User: Which surface of this bacterial L,D-TPase catalytic domain-containing protein is the minibinder to cover?

Target: MNPSTTVLPTSVVTAQKQVHSLLMNSGAGDAPFIIIDASDQKLYLFERNQLKLMFPVSTSAVGVGSAEGSNRTPLGLHRIAEKFGDGEPIGMIFKARQPTGKLAAIQTKPIKGDGDDVTTRIMWLQGMQPGVNEGKGVDSHARYIYIHGTPEEGLIGRPESHGCIRMNNTQVIELFNQVPVGTLVDIVT

Starting binder: SALEYFLRKARSKIKPNDPNLIENLIRFLVTYRTALEAAEAGDPDADAALEALGFSEEEREELRRRQ

A model of the two together, with the target as the first chain:
Amino acid sequence: MNPSTTVLPTSVVTAQKQVHSLLMNSGAGDAPFIIIDASDQKLYLFERNQLKLMFPVSTSAVGVGSAEGSNRTPLGLHRIAEKFGDGEPIGMIFKARQPTGKLAAIQTKPIKGDGDDVTTRIMWLQGMQPGVNEGKGVDSHARYIYIHGTPEEGLIGRPESHGCIRMNNTQVIELFNQVPVGTLVDIVT
Amino acid sequence: SALEYFLRKARSKIKPNDPNLIENLIRFLVTYRTALEAAEAGDPDADAALEALGFSEEEREELRRRQ
Repeated sequence: MNPSTTVLPTSVVTAQKQVHSLLMNSGAGDAPFIIIDASDQKLYLFERNQLKLMFPVSTSAVGVGSAEGSNRTPLGLHRIAEKFGDGEPIGMIFKARQPTGKLAAIQTKPIKGDGDDVTTRIMWLQGMQPGVNEGKGVDSHARYIYIHGTPEEGLIGRPESHGCIRMNNTQVIELFNQVPVGTLVDIVT
Repeated sequence: SALEYFLRKARSKIKPNDPNLIENLIRFLVTYRTALEAAEAGDPDADAALEALGFSEEEREELRRRQ
């Protein structure tokens, strides 16, 4: 993918300007940030306000929303609050943010499996908009909304999750290695 | 810009050497940006949100003027 020649959706350009402005006005203008566009099922990594990487993702099959129990992918500004899995092999299955020692069978065909296994890396999101994606009943962190790897790689690019943002296992490692805790993540449509 | 004006006001409300300074500034800016956008749309709750954050009526009018 050649980021320098990619035409970005209007929603992504708008979010890029808004997030960069927040970073500039807080004194962190060079920090990397992420825009996730649920409408096109893509994640965009910006560094120094330039598109660096673009990855297909899978967000919720039932759409966007913050309500606890809705299985929807929450919109709005988040931060990466915690990261798990550094150094673990591709396909390592996690439970409660801990590696299990068991490797997933990775399905590259678009076949829906029985489970919602979290693999490889976890970036746990915290909402930054009280009453929208932070707080009682709508809290992305309390809902365990992650960016993470999946054994269902063949479904990436389609909205098939239960709220989290799923990524290809190799690509989630690539993203993980480039973003620190505190990285802003804006989820838009 | 209105954002820069209120960045200075938000910083004045955060204690020096706050270990979470950048995060807290971003949270303040996001909250006020959301309230400003709602106020432009005519939502009466937006002005109250800015007031609860400690912005005076003059500051809220200045924010609207600088936008």

Model: The site joins a helical stretch of the target, from Gln18 to Ser26, to strand residues including Arg79, Gln126 and Leu184 and loop residues including Ala28, Met128 and Glu134. The structures are modeled, so every effect on binding is a prediction, not a measurement. The starting binder has no reliable placement on the target. It is our initial template, the best design so far, on which each step builds.

User: What happens with asparagine in place of Arg27, isoleucine in place of Thr31 and threonine in place of Glu37, all in the binder's second helix?

Model: Computed binding goes down. Neither version docks convincingly, so contacts cannot say why.

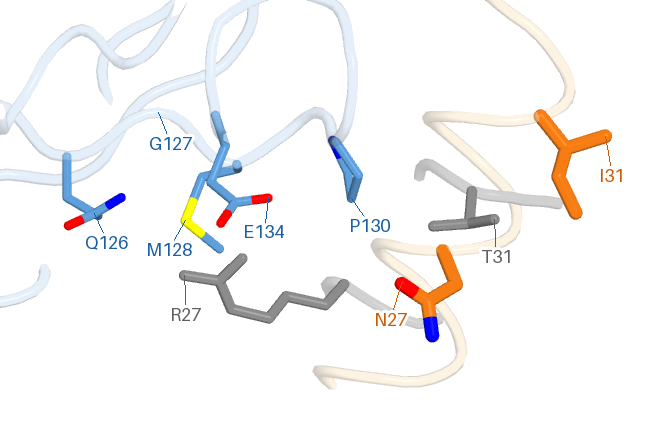
Asn27 and Ile31 with the target's Gln126, Met128 and Glu134; in close-ups, old side chains are gray, new ones orange and target residues blue. Only one of the repeated predictions is pictured each time, with dashes for its possible hydrogen bonds; a bond that most other predictions lack is treated as absent in the text.

User: What about aspartate in place of Glu23 and tryptophan in place of both Ile26 and Arg27, on that same helix?

Model: Computed binding goes down here too. The large rings add hydrophobic surface, but the binder still has no dependable position.

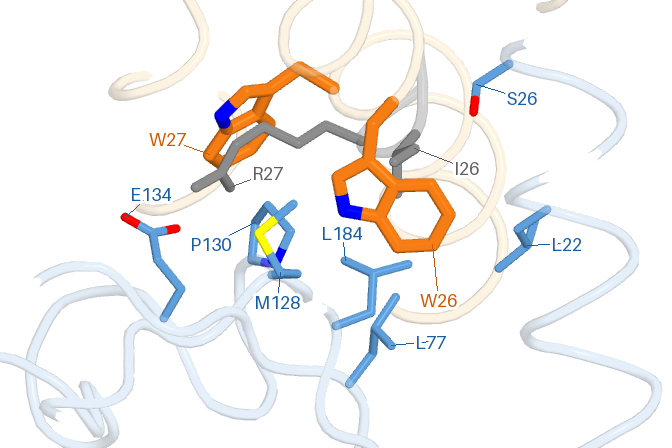
Trp26 and Trp27 with the target's Leu22, Met128 and Glu134.

User: And the same Asp23 and Trp26, with valine in place of Leu7 in the first helix?

Model: Again computed binding goes down, with the placement unresolved. Sparing Arg27 is not enough to rescue this pair.

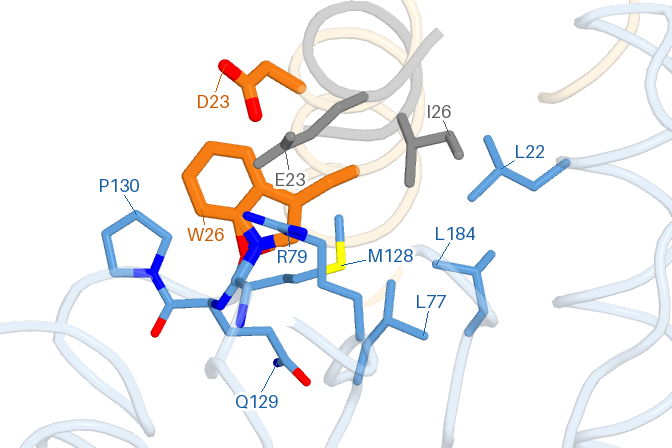
Trp26 and Asp23 with the target's Leu22, Arg79 and Met128.

User: Suppose we put tyrosine in place of Leu7, aspartate in place of Glu23 and isoleucine in place of second-helix Leu29?

Model: That sends computed binding down, and no trustworthy interface appears. The shorter acid at 23 recurs in these setbacks, but never alone, so its share is unknown.

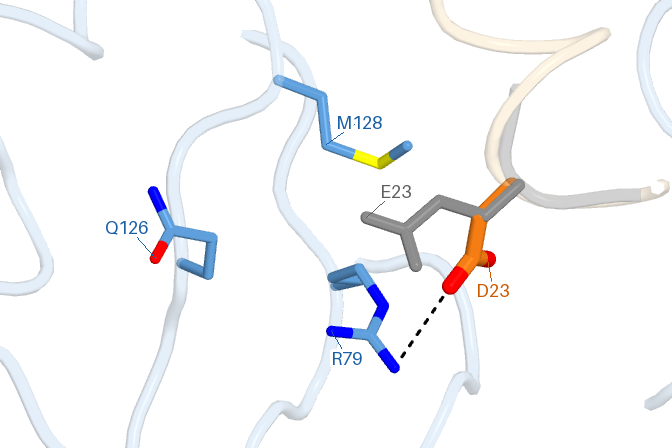
Asp23 with the target's Arg79, Gln126 and Met128.

User: How about tyrosine in place of first-helix Arg11 and second-helix Glu23 and Ile26, plus methionine in place of neighboring Leu25?

Model: Computed binding goes down. Despite the added aromatic rings, the docking stays uncertain.

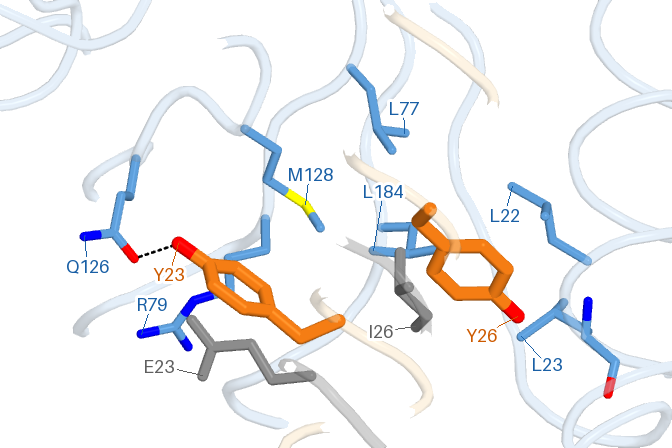
Tyr26 and Tyr23 with the target's Leu22, Arg79 and Met128.

User: What of methionine in place of Ile22, leucine in place of Ile26 and lysine in place of Leu29, along the second helix?

Model: Down goes computed binding, again without credible contacts to explain it.

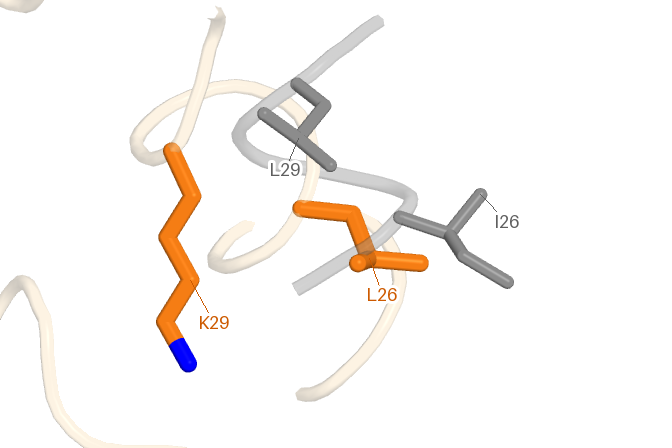
Leu26 and Lys29, with the old binder laid onto the new pose and no target residue near enough to draw.

User: And histidine in place of Leu7, with tryptophan in place of Glu23, phenylalanine in place of Arg27 and leucine in place of Arg33 in the second helix?

Model: Computed binding goes down. Trading those charges for hydrophobic groups leaves the binder unplaced, and the starting sequence remains the template.

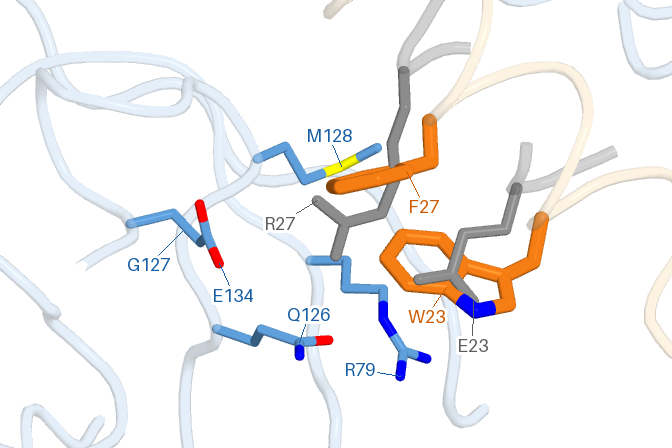
Trp23 and Phe27 with the target's Arg79, Met128 and Glu134.

User: What comes of serine in place of loop residue Pro16 and, in the second helix, arginine in place of Glu23, glycine in place of Thr31 and arginine in place of Ala41?

Model: Computed binding goes up sharply, and this becomes the template. The binder now has a defined position, with its second helix against the target. Yet Ser16, Gly31 and Arg41 make no lasting target contact, and Arg23 lies against the target's Arg79, an awkward pairing of positive charges. The gain may come indirectly from the binder's shape, but the contacts don't explain it or single out a substitution.

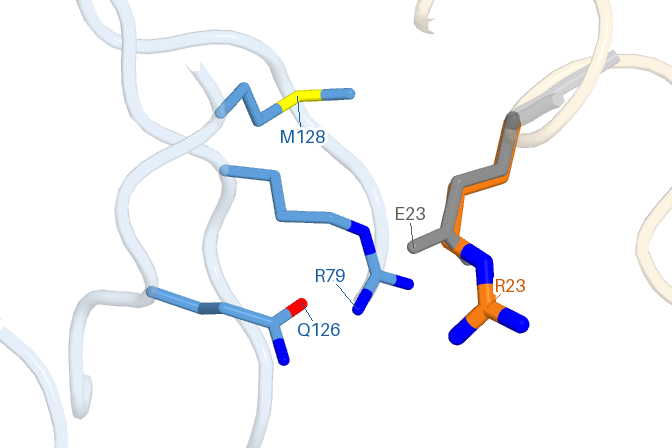
Arg23 with the target's Arg79, Gln126 and Met128.

User: From there, what about glutamine in place of Arg27, asparagine in place of Leu29 and leucine in place of second-helix Val30?

Model: Computed binding goes down steeply, and the defined position is lost. In the template, Arg27 forms a salt bridge with the target's Glu134, Leu29 rests on its Asn25 and Ser26, and Val30 meets its Leu22. Neutral glutamine cannot form that bridge, which may contribute.

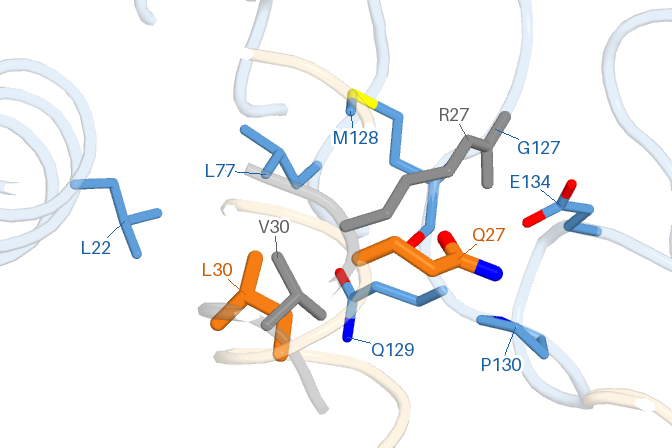
Leu30 and Gln27 with the target's Leu22, Met128 and Glu134.

User: And leucine in place of both Ile22 and Ile26, with isoleucine in place of Leu29?

Model: Computed binding goes down a long way, and the docking becomes unreliable. The template's Ile22 touches the target's Ala28, while Ile26 nestles among its Ser26, Met128 and Leu184. These swaps only move a branch point, so shape probably matters beyond hydrophobicity at one or more of the positions.

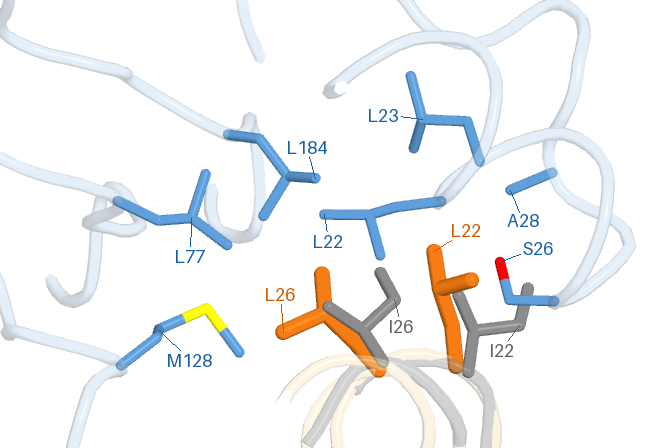
Leu26 and Leu22 with the target's Ser26, Ala28, Met128 and Leu184, the variant laid onto the earlier design's pose.

User: What about alanine in place of Leu7, leucine in place of Arg27 and methionine in place of Leu29?

Model: Computed binding goes far down, leaving no dependable interface. Leu7 only grazes the target's Asn25 in the template, so losing Arg27's bridge to Glu134 or altering the fit at 29 seems the likelier cause.

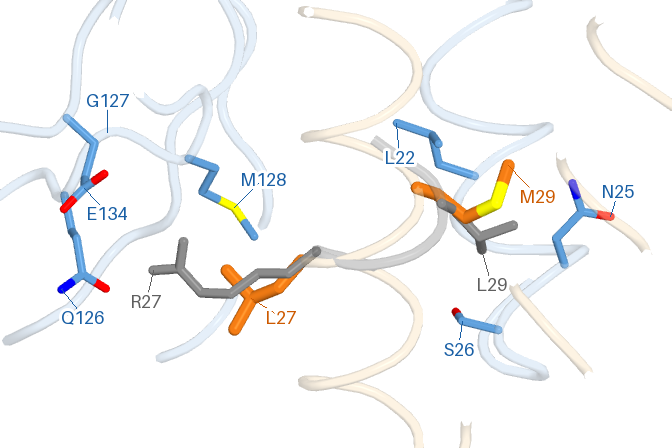
Met29 and Leu27 with the target's Asn25, Ser26 and Glu134.

User: Then aspartate in place of Arg23, leucine in place of Arg33 and alanine in place of loop residue Phe55?

Model: Computed binding goes down heavily, and the placement dissolves. An acid might be expected to suit the target's Arg79, but aspartate may be too short. Alternatively, the cost may lie in losing Arg33, which brushes the target's Gln18 and Leu22, or Phe55, which has no stable target contact but could support the fold.

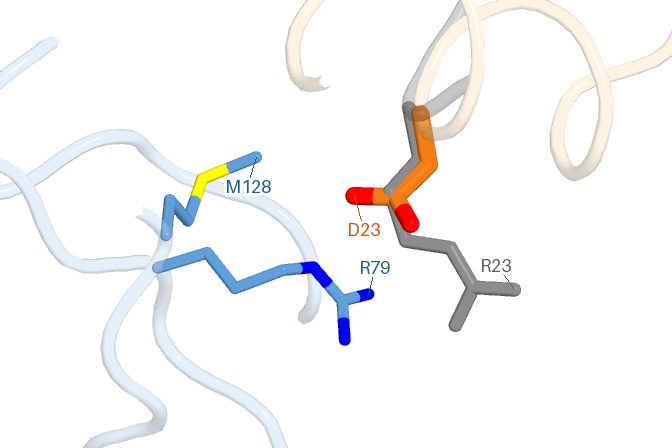
Asp23 with the target's Arg79 and Met128.

User: How does the template take methionine in place of first-helix Leu3, tyrosine in place of Arg27 and lysine in place of Val30?

Model: Computed binding goes down by a wide margin, with no secure docking. Leu3 merely skims the target's Asn25. More plausibly, the trouble is removing the charge that pairs with Glu134, or adding one where valine meets the target's hydrophobic Leu22.

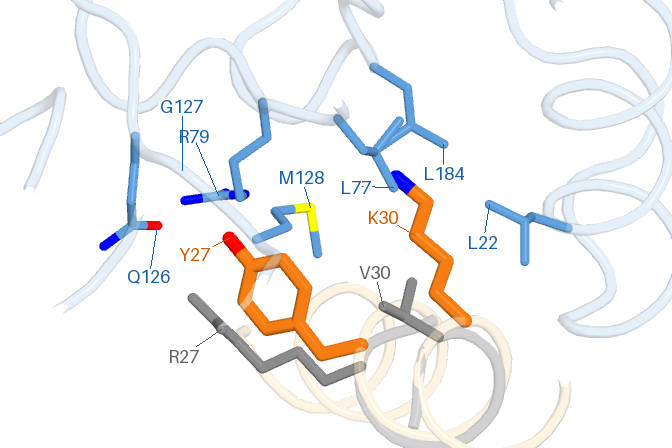
Tyr27 and Lys30 with the target's Leu22, Gln126 and Met128, the variant laid onto the earlier design's pose.

User: What about tyrosine in place of Leu21, glutamate in place of Arg23 and serine in place of Thr34, all in the second helix?

Model: Computed binding goes up, giving a new template. Restored Glu23 still lies against the target's Arg79, but a salt bridge replaces the like-charge pairing, and Arg27 gains contact with the target's Met128. Positions 21 and 34 have no lasting target contact before or after, so the charge reversal is the likeliest cause, though it is not isolated.

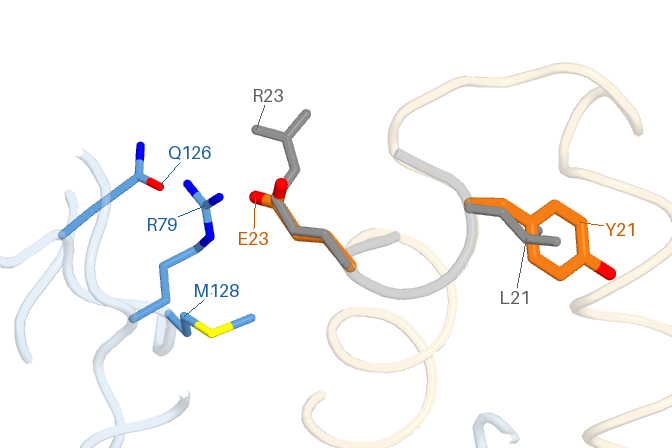
Glu23 and Tyr21 with the target's Arg79, Gln126 and Met128.

User: And now lysine in place of Glu23, phenylalanine in place of Leu25 and serine in place of Leu29?

Model: Computed binding goes down markedly, though the binder stays docked. Lys23 reaches the target's Met128 but swaps the Arg79 bridge for like charges. Phe25 adds the target's Asn25 to leucine's contact with Ser26, while little Ser29 gives up both and only grazes Leu22. The binder's Ile26 loses Ser26, its Val30 shifts from Leu22 to Gln129, and its Arg11 gains a hydrogen bond to Asn25's backbone. Repulsion and disturbed packing probably outweigh the additions.

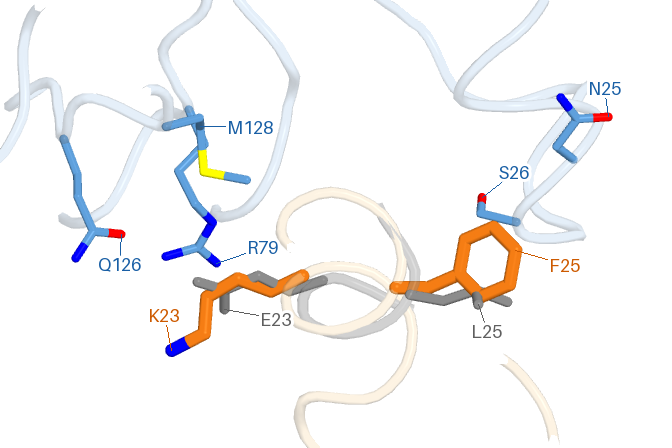
Lys23 and Phe25 with the target's Asn25, Ser26 and Arg79.

User: What about histidine in place of Ile22, phenylalanine in place of Ile26 and asparagine in place of Leu29?

Model: Computed binding goes down severely, and the docking turns uncertain. In this template all three original side chains touch the target's Ser26, with Ile26 also meeting Met128 and Leu184. Rings may fit poorly there, and asparagine offers less packing surface than leucine.

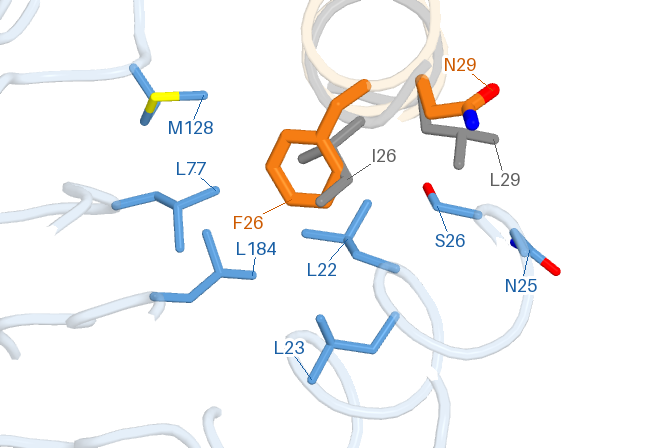
Phe26 and Asn29 with the target's Asn25, Ser26, Met128 and Leu184.

User: And glutamine in place of Asn24, glutamate in place of Leu29 and lysine in place of Ala38, along the second helix?

Model: Computed binding goes up, and these substitutions are kept. Where leucine rests on the target's Asn25 and Ser26, Glu29 lies along Leu22 and Asn25 and hydrogen-bonds to Asn25. The binder's Arg11 gains a hydrogen bond to Asn25's backbone, and its Arg33 one to the target's Ser21. Positions 24 and 38 make no steady target contact either way, so Glu29's mix of reach and polarity is a plausible, unisolated explanation.

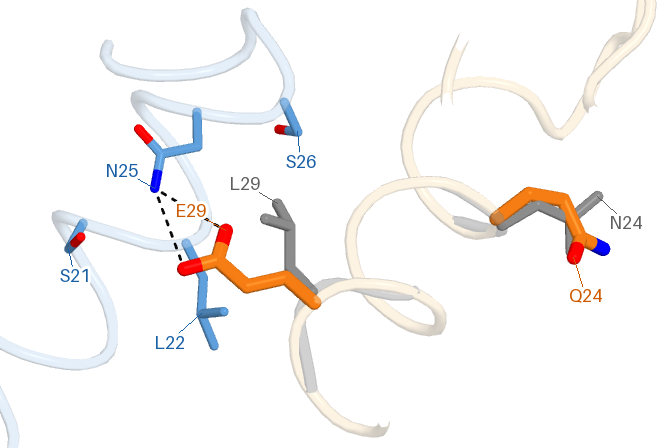
Glu29 and Gln24 with the target's Ser21, Leu22, Asn25 and Ser26.

User: Which design comes out best overall?

Model: This last one, with a confidently modeled interface and computed binding far above the start. It carries Ser16, Tyr21, Gln24, Glu29, Gly31, Ser34, Lys38 and Arg41.

Final binder: SALEYFLRKARSKIKSNDPNYIEQLIRFEVGYRSALEKAERGDPDADAALEALGFSEEEREELRRRQ

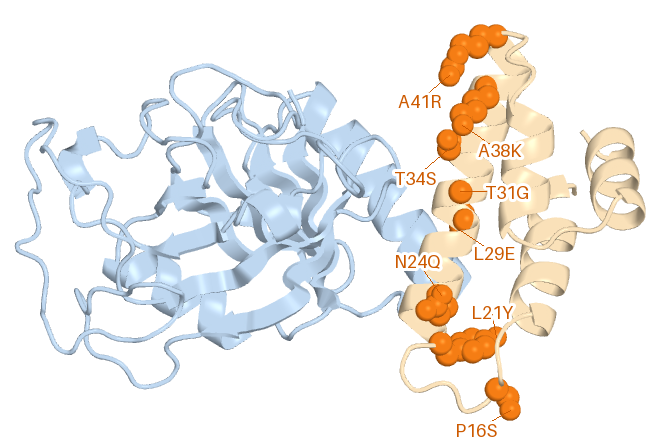
The whole final complex, with the target pale blue, the binder pale orange and side chains that differ from the start as orange spheres.

User: So what does this target want from a binder?

Model: The predictions favor a helix with an aliphatic center: Ile22 against the target's Ala28, Leu25 against Ser26, Ile26 among Ser26, Met128 and Leu184, and Val30 against Leu22.

Around it they favor long polar side chains. Glu23 pairs with the target's Arg79, while Arg27 pairs with Glu134, hydrogen-bonds to Gln126 and rests on Met128. Along the target's helix, Glu29 hydrogen-bonds to Asn25, and Arg33 to Ser21 and the backbone of Gln18. From the binder's first helix, Leu7 touches Asn25 and Arg11 bonds to its backbone. The predictions also favor keeping Ser16, Gly31 and Arg41, which arrive with the defined docking despite making no lasting contact.

They disfavor replacing Ile26 or Arg27, rings in the aliphatic center, short polar residues at 29, and aspartate or a positive charge at 23 where glutamate could sit. Because substitutions always come in groups, each of these preferences remains an inference.